# Building a minibinder for a Streptomyces SsgA family regulator

How does a small protein grip a surface that mixes exposed strand edges, oily side chains and scattered charges? Backbone groups need hydrogen-bond partners, nonpolar groups need cover, and any charge taken out of water needs compensation. This site, on an SsgA family sporulation and cell division regulator from Streptomyces, poses these problems together.

Target sequence: MEFRFDRDDPLVASVTFQPEGGPPVTWWIGRDLLHDGLLAPTGIGDVRVWSTISKDRPVLRLRLERCGMRVLFELDLHRVEDWLFETYDLVPPGEELTGLDWDELVANPLEDH

Starting binder, 74 residues: NKNTTVRLPVEVRVYVDGPMTPTVPTIVTLLFLFNLQDGVSEEDTQAFIDELREYYSDEDVDEAARIFKEAQKQ

Backbone model:
Amino acid sequence: MEFRFDRDDPLVASVTFQPEGGPPVTWWIGRDLLHDGLLAPTGIGDVRVWSTISKDRPVLRLRLERCGMRVLFELDLHRVEDWLFETYDLVPPGEELTGLDWDELVANPLEDH
Amino acid sequence: NKNTTVRLPVEVRVYVDGPMTPTVPTIVTLLFLFNLQDGVSEEDTQAFIDELREYYSDEDVDEAARIFKEAQKQ
């Protein structure tokens, strides 16, 4: 599974799942949802994120659930945490909207300054 | 001015009823993730199901599509 963060879209991470011999599918997940799920069980919509111990190793669990169907992803917690901190080097937590300068906001109605 | 990307090993578990091949849960996962994308219609989903036949057997695609469509009706 591939996680990508782009400083030009700092609220979200792109997540790509590509099974071996299959096509890739990409969606997005809130960066805050990943961070909050590291600390305590967190959910938004059909997505839930939490950390736990599996086979004596810390893991991040990402559960997608809709209409009685449930898919569970399990990833190394420290690897996700390390990557998340790399994203914070690009755009610190709570500073996602700081790059929305008040002089630029007038030209871009989707940004609030 | 950079992206940061990580590729992680992932363990996937799908919770569905009945016996199935190991491939069917993978296809169900792809269908579910595809439908998380913005602006995906039923027609887009059917086109993706038909595309999956290039990667997987028709038997496995048909079973996965059945499971996915039944879940959506509830």

Every structure and binding outcome here is a computed prediction, with no assay behind it. Each candidate is compared with the parent, the best design so far. Changes are always in the binder.

## The first strand and first helix

Binder K2, in the opening loop, only grazes target R7 and L90. Does predicted binding survive K to N at position 2 intact?

Result: Yes, intact, and the parent stays. N2 lies against target R7 and forms a backbone hydrogen bond with it, to no clear benefit.

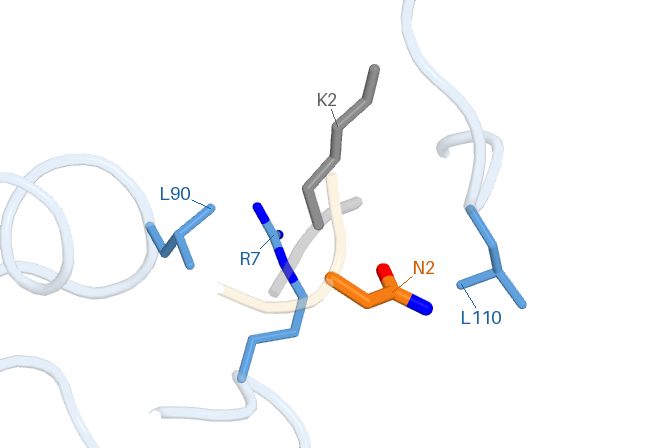
K to N at position 2 near target R7 and L90, with the old side chain gray, the new one orange and target residues blue. The close-ups each come from a single predicted structure, whose polar contacts are dashed; only those that persist from model to model count as bonds in the text.

Binder P9, just past the first strand, brushes target E74, L75 and R79. Which way does P to Y at position 9 shift affinity?

Result: Neither way; predicted affinity is about the same. Y9 hydrogen-bonds to target E2 and, through backbone, to R79. The pose shifts, and binder T4 trades its backbone pairing with target F5 for R7, so gains may cancel losses.

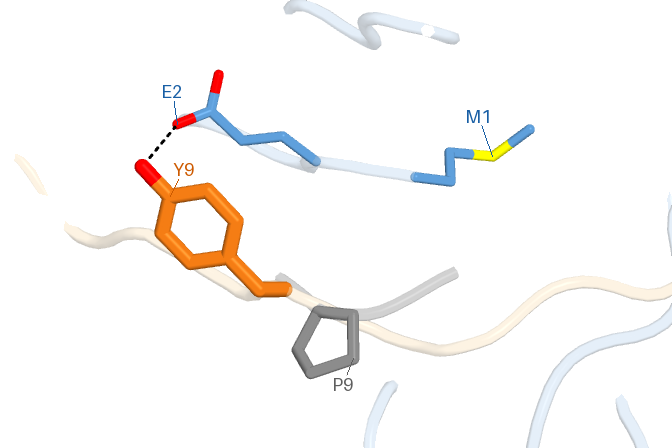
P to Y at position 9 near target M1 and E2, with the old binder laid onto the new pose.

In the first helix, binder V28 touches target M69, while L30 sits against target F17, P19, P23 and V25. Do V to I at position 28 and L to G at position 30 affect binding?

Result: They seem to: predicted binding weakens, with no reliable pose. Glycine removes a nonpolar side chain and tends to destabilize helices, making it the likelier cause, though the changes are not separated.

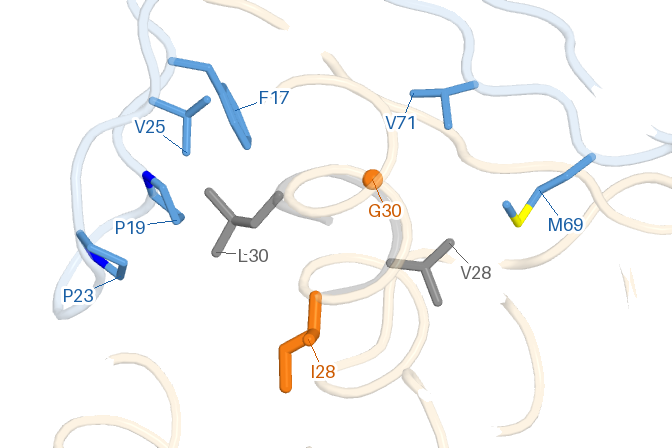
V to I at position 28 and L to G at position 30, with target F17, P19, P23, V25 and M69.

Binder T5, in the first strand, rests on target E2. If we swap in T to Y at position 5, does the binder hold on any differently?

Result: Not really; the modelled hold is as before. The ring also reaches target R4, while binder L8 loses target V80. This position apparently has room to spare.

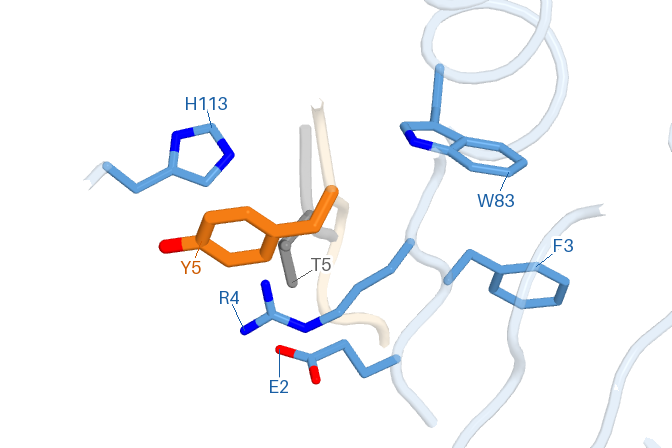
T to Y at position 5 near target E2, F3 and R4.

Return to binder P9 and its faint contact with target E74, L75 and R79. Does P to W at position 9 enhance affinity over the parent?

Result: No, it is predicted to be comparable. W9 makes a backbone hydrogen bond to target R79, and the pose shifts, with binder T4 changing partners as before. Neither aromatic ring earns a place.

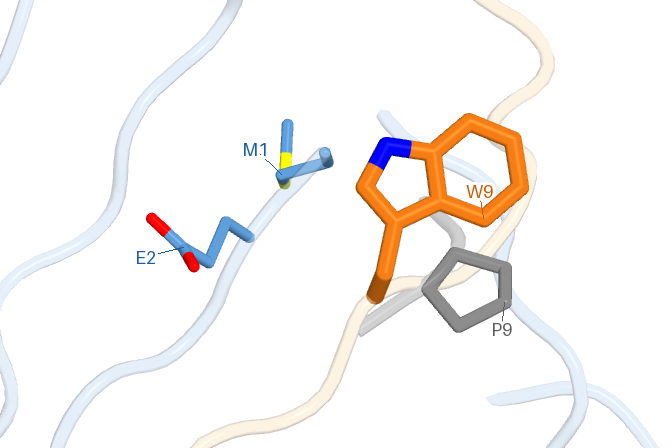
P to W at position 9 near target M1 and E2, with the old binder laid onto the new pose.

On the first helix, binder T29 meets target F17, V71 and F73, and F32 covers target L64, E65 and R66. Does binding survive T to W at position 29 with F to R at position 32?

Result: No, it is predicted to weaken, and the complex cannot be placed confidently. Tryptophan may crowd a small space, and arginine brings positive charge toward target R66. Either could be responsible.

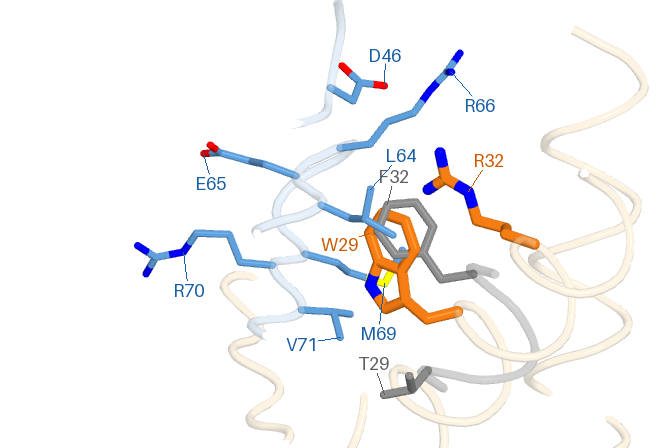
T to W at position 29 and F to R at position 32, with target L64, E65, R66 and V71.

Binder T5 touches target E2, and L36, in the first helix, touches target W27. Which way do T to V at position 5 and L to E at position 36 move affinity?

Result: Downward; predicted affinity drops, and no dependable pose emerges. Since position 5 tolerates tyrosine, suspicion falls on placing a carboxylate against a nonpolar surface at 36, but this pair cannot settle it.

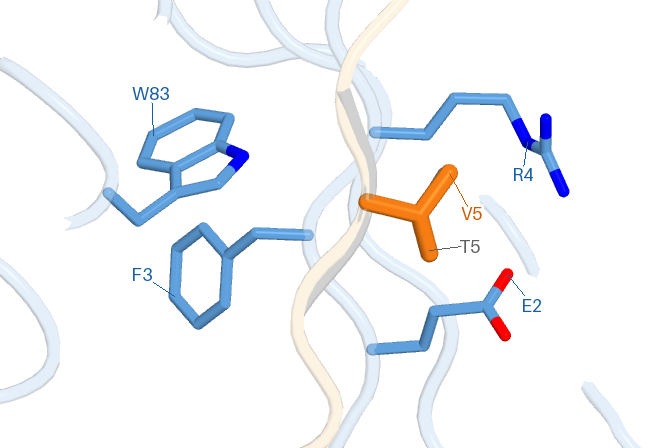
T to V at position 5 near target E2, F3 and R4.

## The helical face

Binder Q72, in the third helix, barely reaches target C67. Does Q to M at position 72 affect binding?

Result: It seems to: predicted binding improves, and this becomes the parent. M72 settles against target M69. Binder N35 and A71 gain hydrogen bonds involving backbone with target R66 and G68 respectively, although L36 leaves target W27. A flexible nonpolar chain plausibly suits this sulfur-rich turn better than an amide.

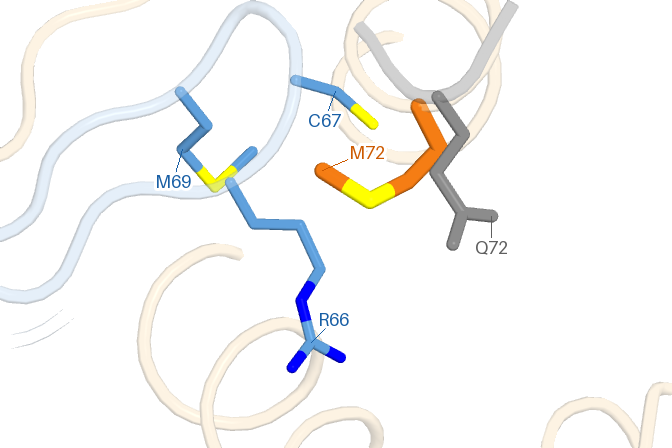
Q to M at position 72 near target R66, C67 and M69.

Binder L30 now lies against target F17, P19 and P23. With L to F at position 30, does the binder hold on any differently?

Result: Yes, its predicted hold loosens, and the pose becomes uncertain. Taken with the glycine candidate, this suggests that the space suits leucine's size and shape, and that being oily is not enough.

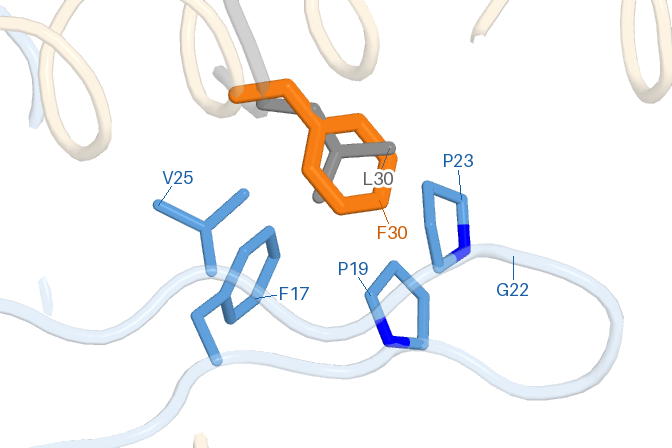
L to F at position 30 near target F17, P19, P23 and V25.

One turn along, binder L33 contacts target F17, V25, W27 and F73. Does L to M at position 33 enhance affinity?

Result: No, computed affinity is comparable. M33 keeps these partners except W27, and binder Q37 gains a hydrogen bond to the backbone of target T26. Similar nonpolar bulk seems to serve equally well.

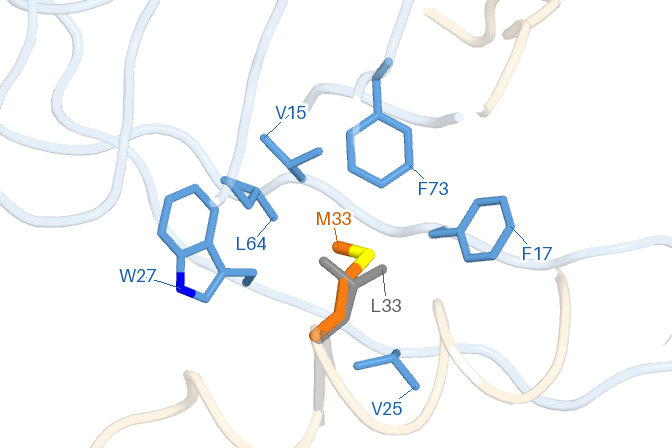
L to M at position 33 near target F17, V25, W27 and F73.

## The strand edges and second helix

In the parent carrying M72, binder K2 already touches target R7 and pairs with its backbone. Does binding survive K to N at position 2 here?

Result: Yes, and it is predicted to improve, giving a new parent. N2 keeps the same contacts, and binder L8 loses target V80, so contacts do not explain the gain. Removing positive charge beside arginine could help, but the same change was neutral earlier, so context evidently matters.

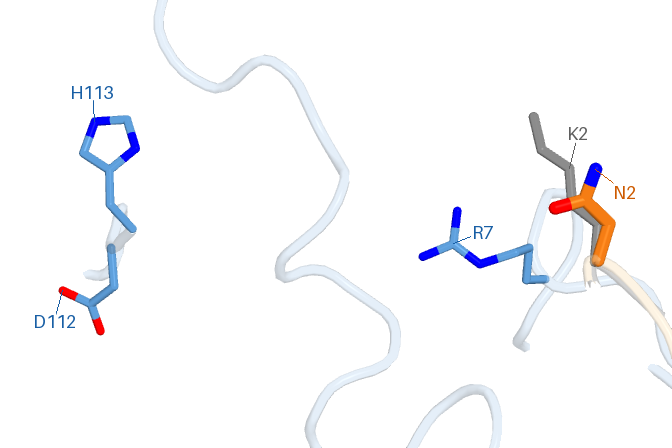
K to N at position 2 near target R7.

Binder L36 now touches target L64 and R66, and Y55, in the second helix, lies on target G22 and P23. Which way do L to M at position 36 and Y to Q at position 55 shift affinity?

Result: Sharply downward, by prediction. M36 keeps its partners, but Q55 touches target G21 and G22 and misses P23, while binder M72 loses target M69. Losing ring-on-proline contact is a plausible cause, though M36 may contribute.

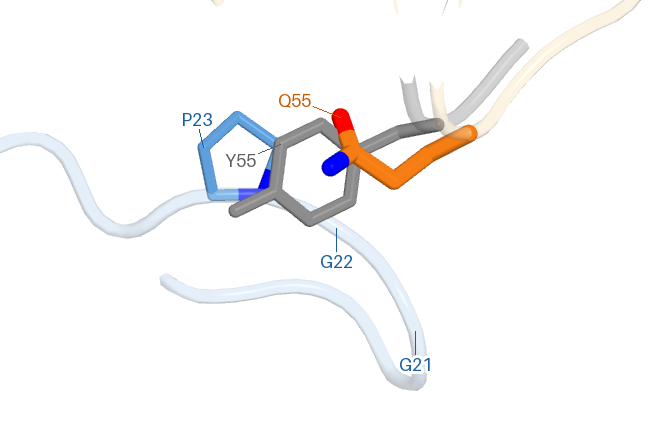
Y to Q at position 55 near target G21, G22 and P23.

Binder V12, in the second strand, nestles against target F17 and F73. Does V to G at position 12 affect binding?

Result: It seems to: modelled binding weakens. G12 only skims target L72 and F73, and binder V16 and A71 lose contacts too. Glycine probably leaves a cavity and loosens the strand.

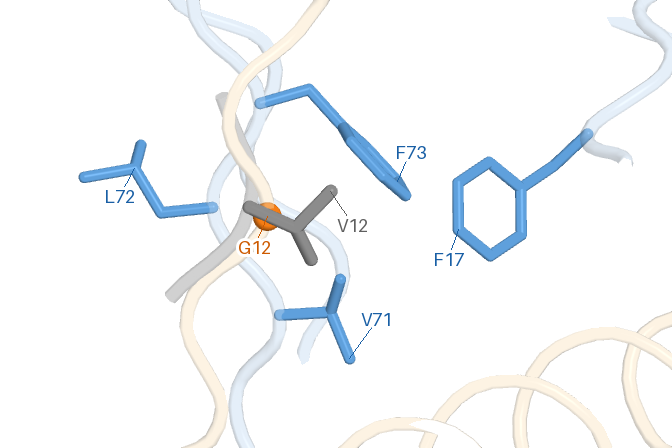
V to G at position 12 near target F17, L72 and F73.

Binder L8 pairs with the backbone of target M1 and touches target F3, L75 and R79. With L to V at position 8, is the hold any different?

Result: Not really; it is predicted to match the parent's. V8 retains these contacts and adds target V80, while binder V12 loses target F17. A smaller branched side chain appears sufficient.

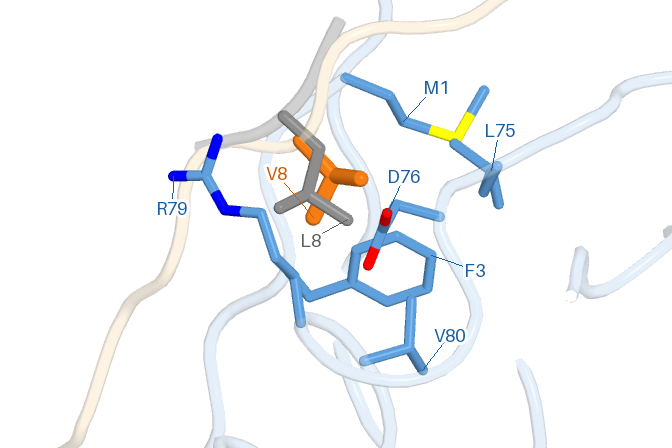
L to V at position 8 near target M1, F3, L75, R79 and V80.

Consider binder Y55 again, spread over target G22 and P23. Does Y to D at position 55 enhance affinity?

Result: No, predicted affinity is diminished. D55 touches only target G22, which binder Y56 now also reaches. Both polar replacements lose P23, supporting the idea that this loop prefers a broad ring.

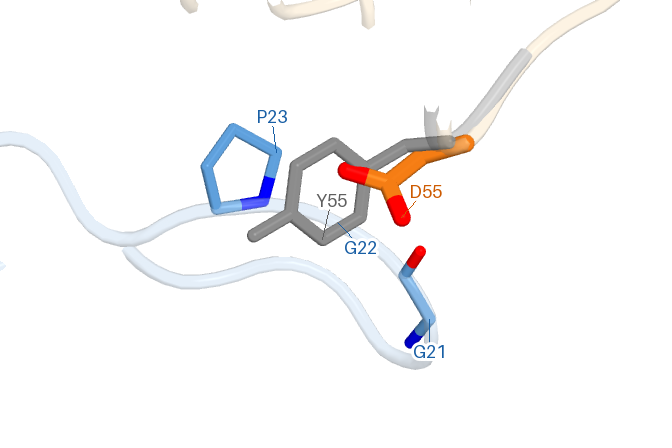
Y to D at position 55 near target G21, G22 and P23.

## The rim of the interface

Binder N3, in the first strand, touches target R4 and D6; P25, in the first helix, has no lasting target contact. Does binding survive N to E at position 3 with P to A at position 25?

Result: Yes, with a large predicted improvement, and both changes carry forward. E3 keeps the same neighbors, despite the like charge of target D6, and A25 still has no steady contact. Binder T29 trades target F73 for V71, and M72 leaves target M69. The contacts offer no clear explanation. Glutamate may complement target R4, or alanine may relax the helix; neither can be credited alone.

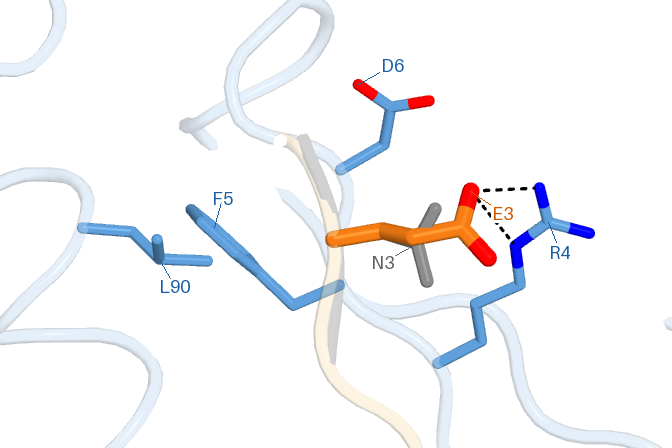
N to E at position 3 near target R4, F5 and D6.

Binder M72 now rests on target C67. Which way does M to H at position 72 shift affinity?

Result: Downward; predicted affinity falls. H72 still touches target C67, and binder F68 and A71 reach target M69, but A71 loses its backbone bond to target G68. Like glutamine, histidine may be too polar for this turn.

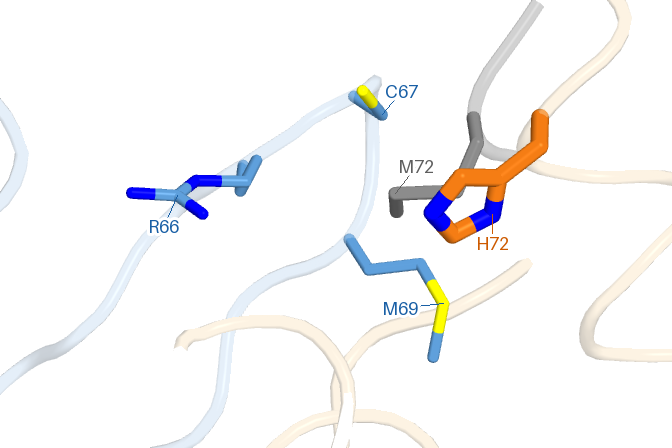
M to H at position 72 near target R66, C67 and M69.

Binder R7, in the first strand, touches target E2 and makes a backbone hydrogen bond to target R79. Does R to A at position 7 affect binding?

Result: It doesn't appear to in the prediction, so the parent stays. A7 keeps the bond to R79 and gives up E2, suggesting that the arginine side chain adds little.

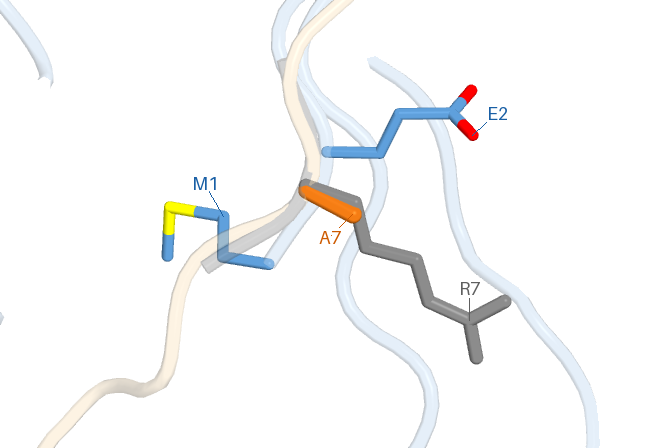
R to A at position 7 near target M1 and E2.

## What this target wants

The best design carries N2, E3, A25 and M72. It is predicted to bind far better than the start, with a confidently modelled interface.

Final binder: NNETTVRLPVEVRVYVDGPMTPTVATIVTLLFLFNLQDGVSEEDTQAFIDELREYYSDEDVDEAARIFKEAMKQ

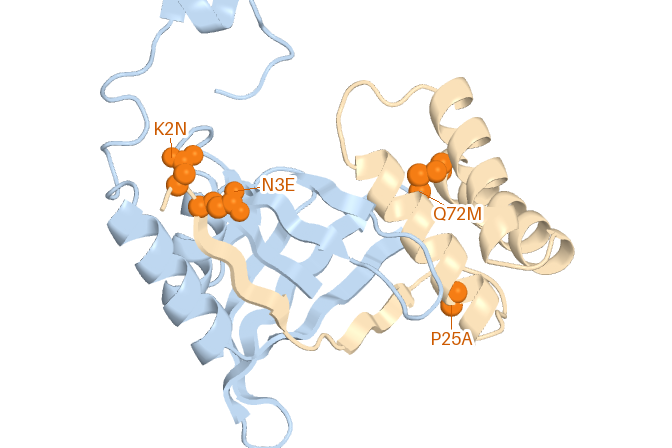
The whole final complex, with the target pale blue, the binder pale orange and side chains that differ from the start as orange spheres.

The predictions favor backbone pairing along two edges: binder positions 2, 4, 6 and 8 with target R7, F5, F3 and M1, and binder positions 11, 13 and 15 with target E74, L72 and R70. Around target F17 and F73 they favor fitted nonpolar side chains: valine at 12, leucine at 30, and leucine or methionine at 33. Position 8 takes leucine or valine. At the rim they favor tyrosine at 55 over target P23, methionine at 72, asparagine at 2 in this background, and E3 together with A25.

Binder positions 5, 7 and 9 tolerate the single changes tried, without predicted gain. The predictions disfavor glycine in the nonpolar contacts, phenylalanine at 30, aspartate at 55 and histidine at 72. Judging from paired changes only, they also caution against bulk at 29, charge at 32 or 36, and glutamine at 55.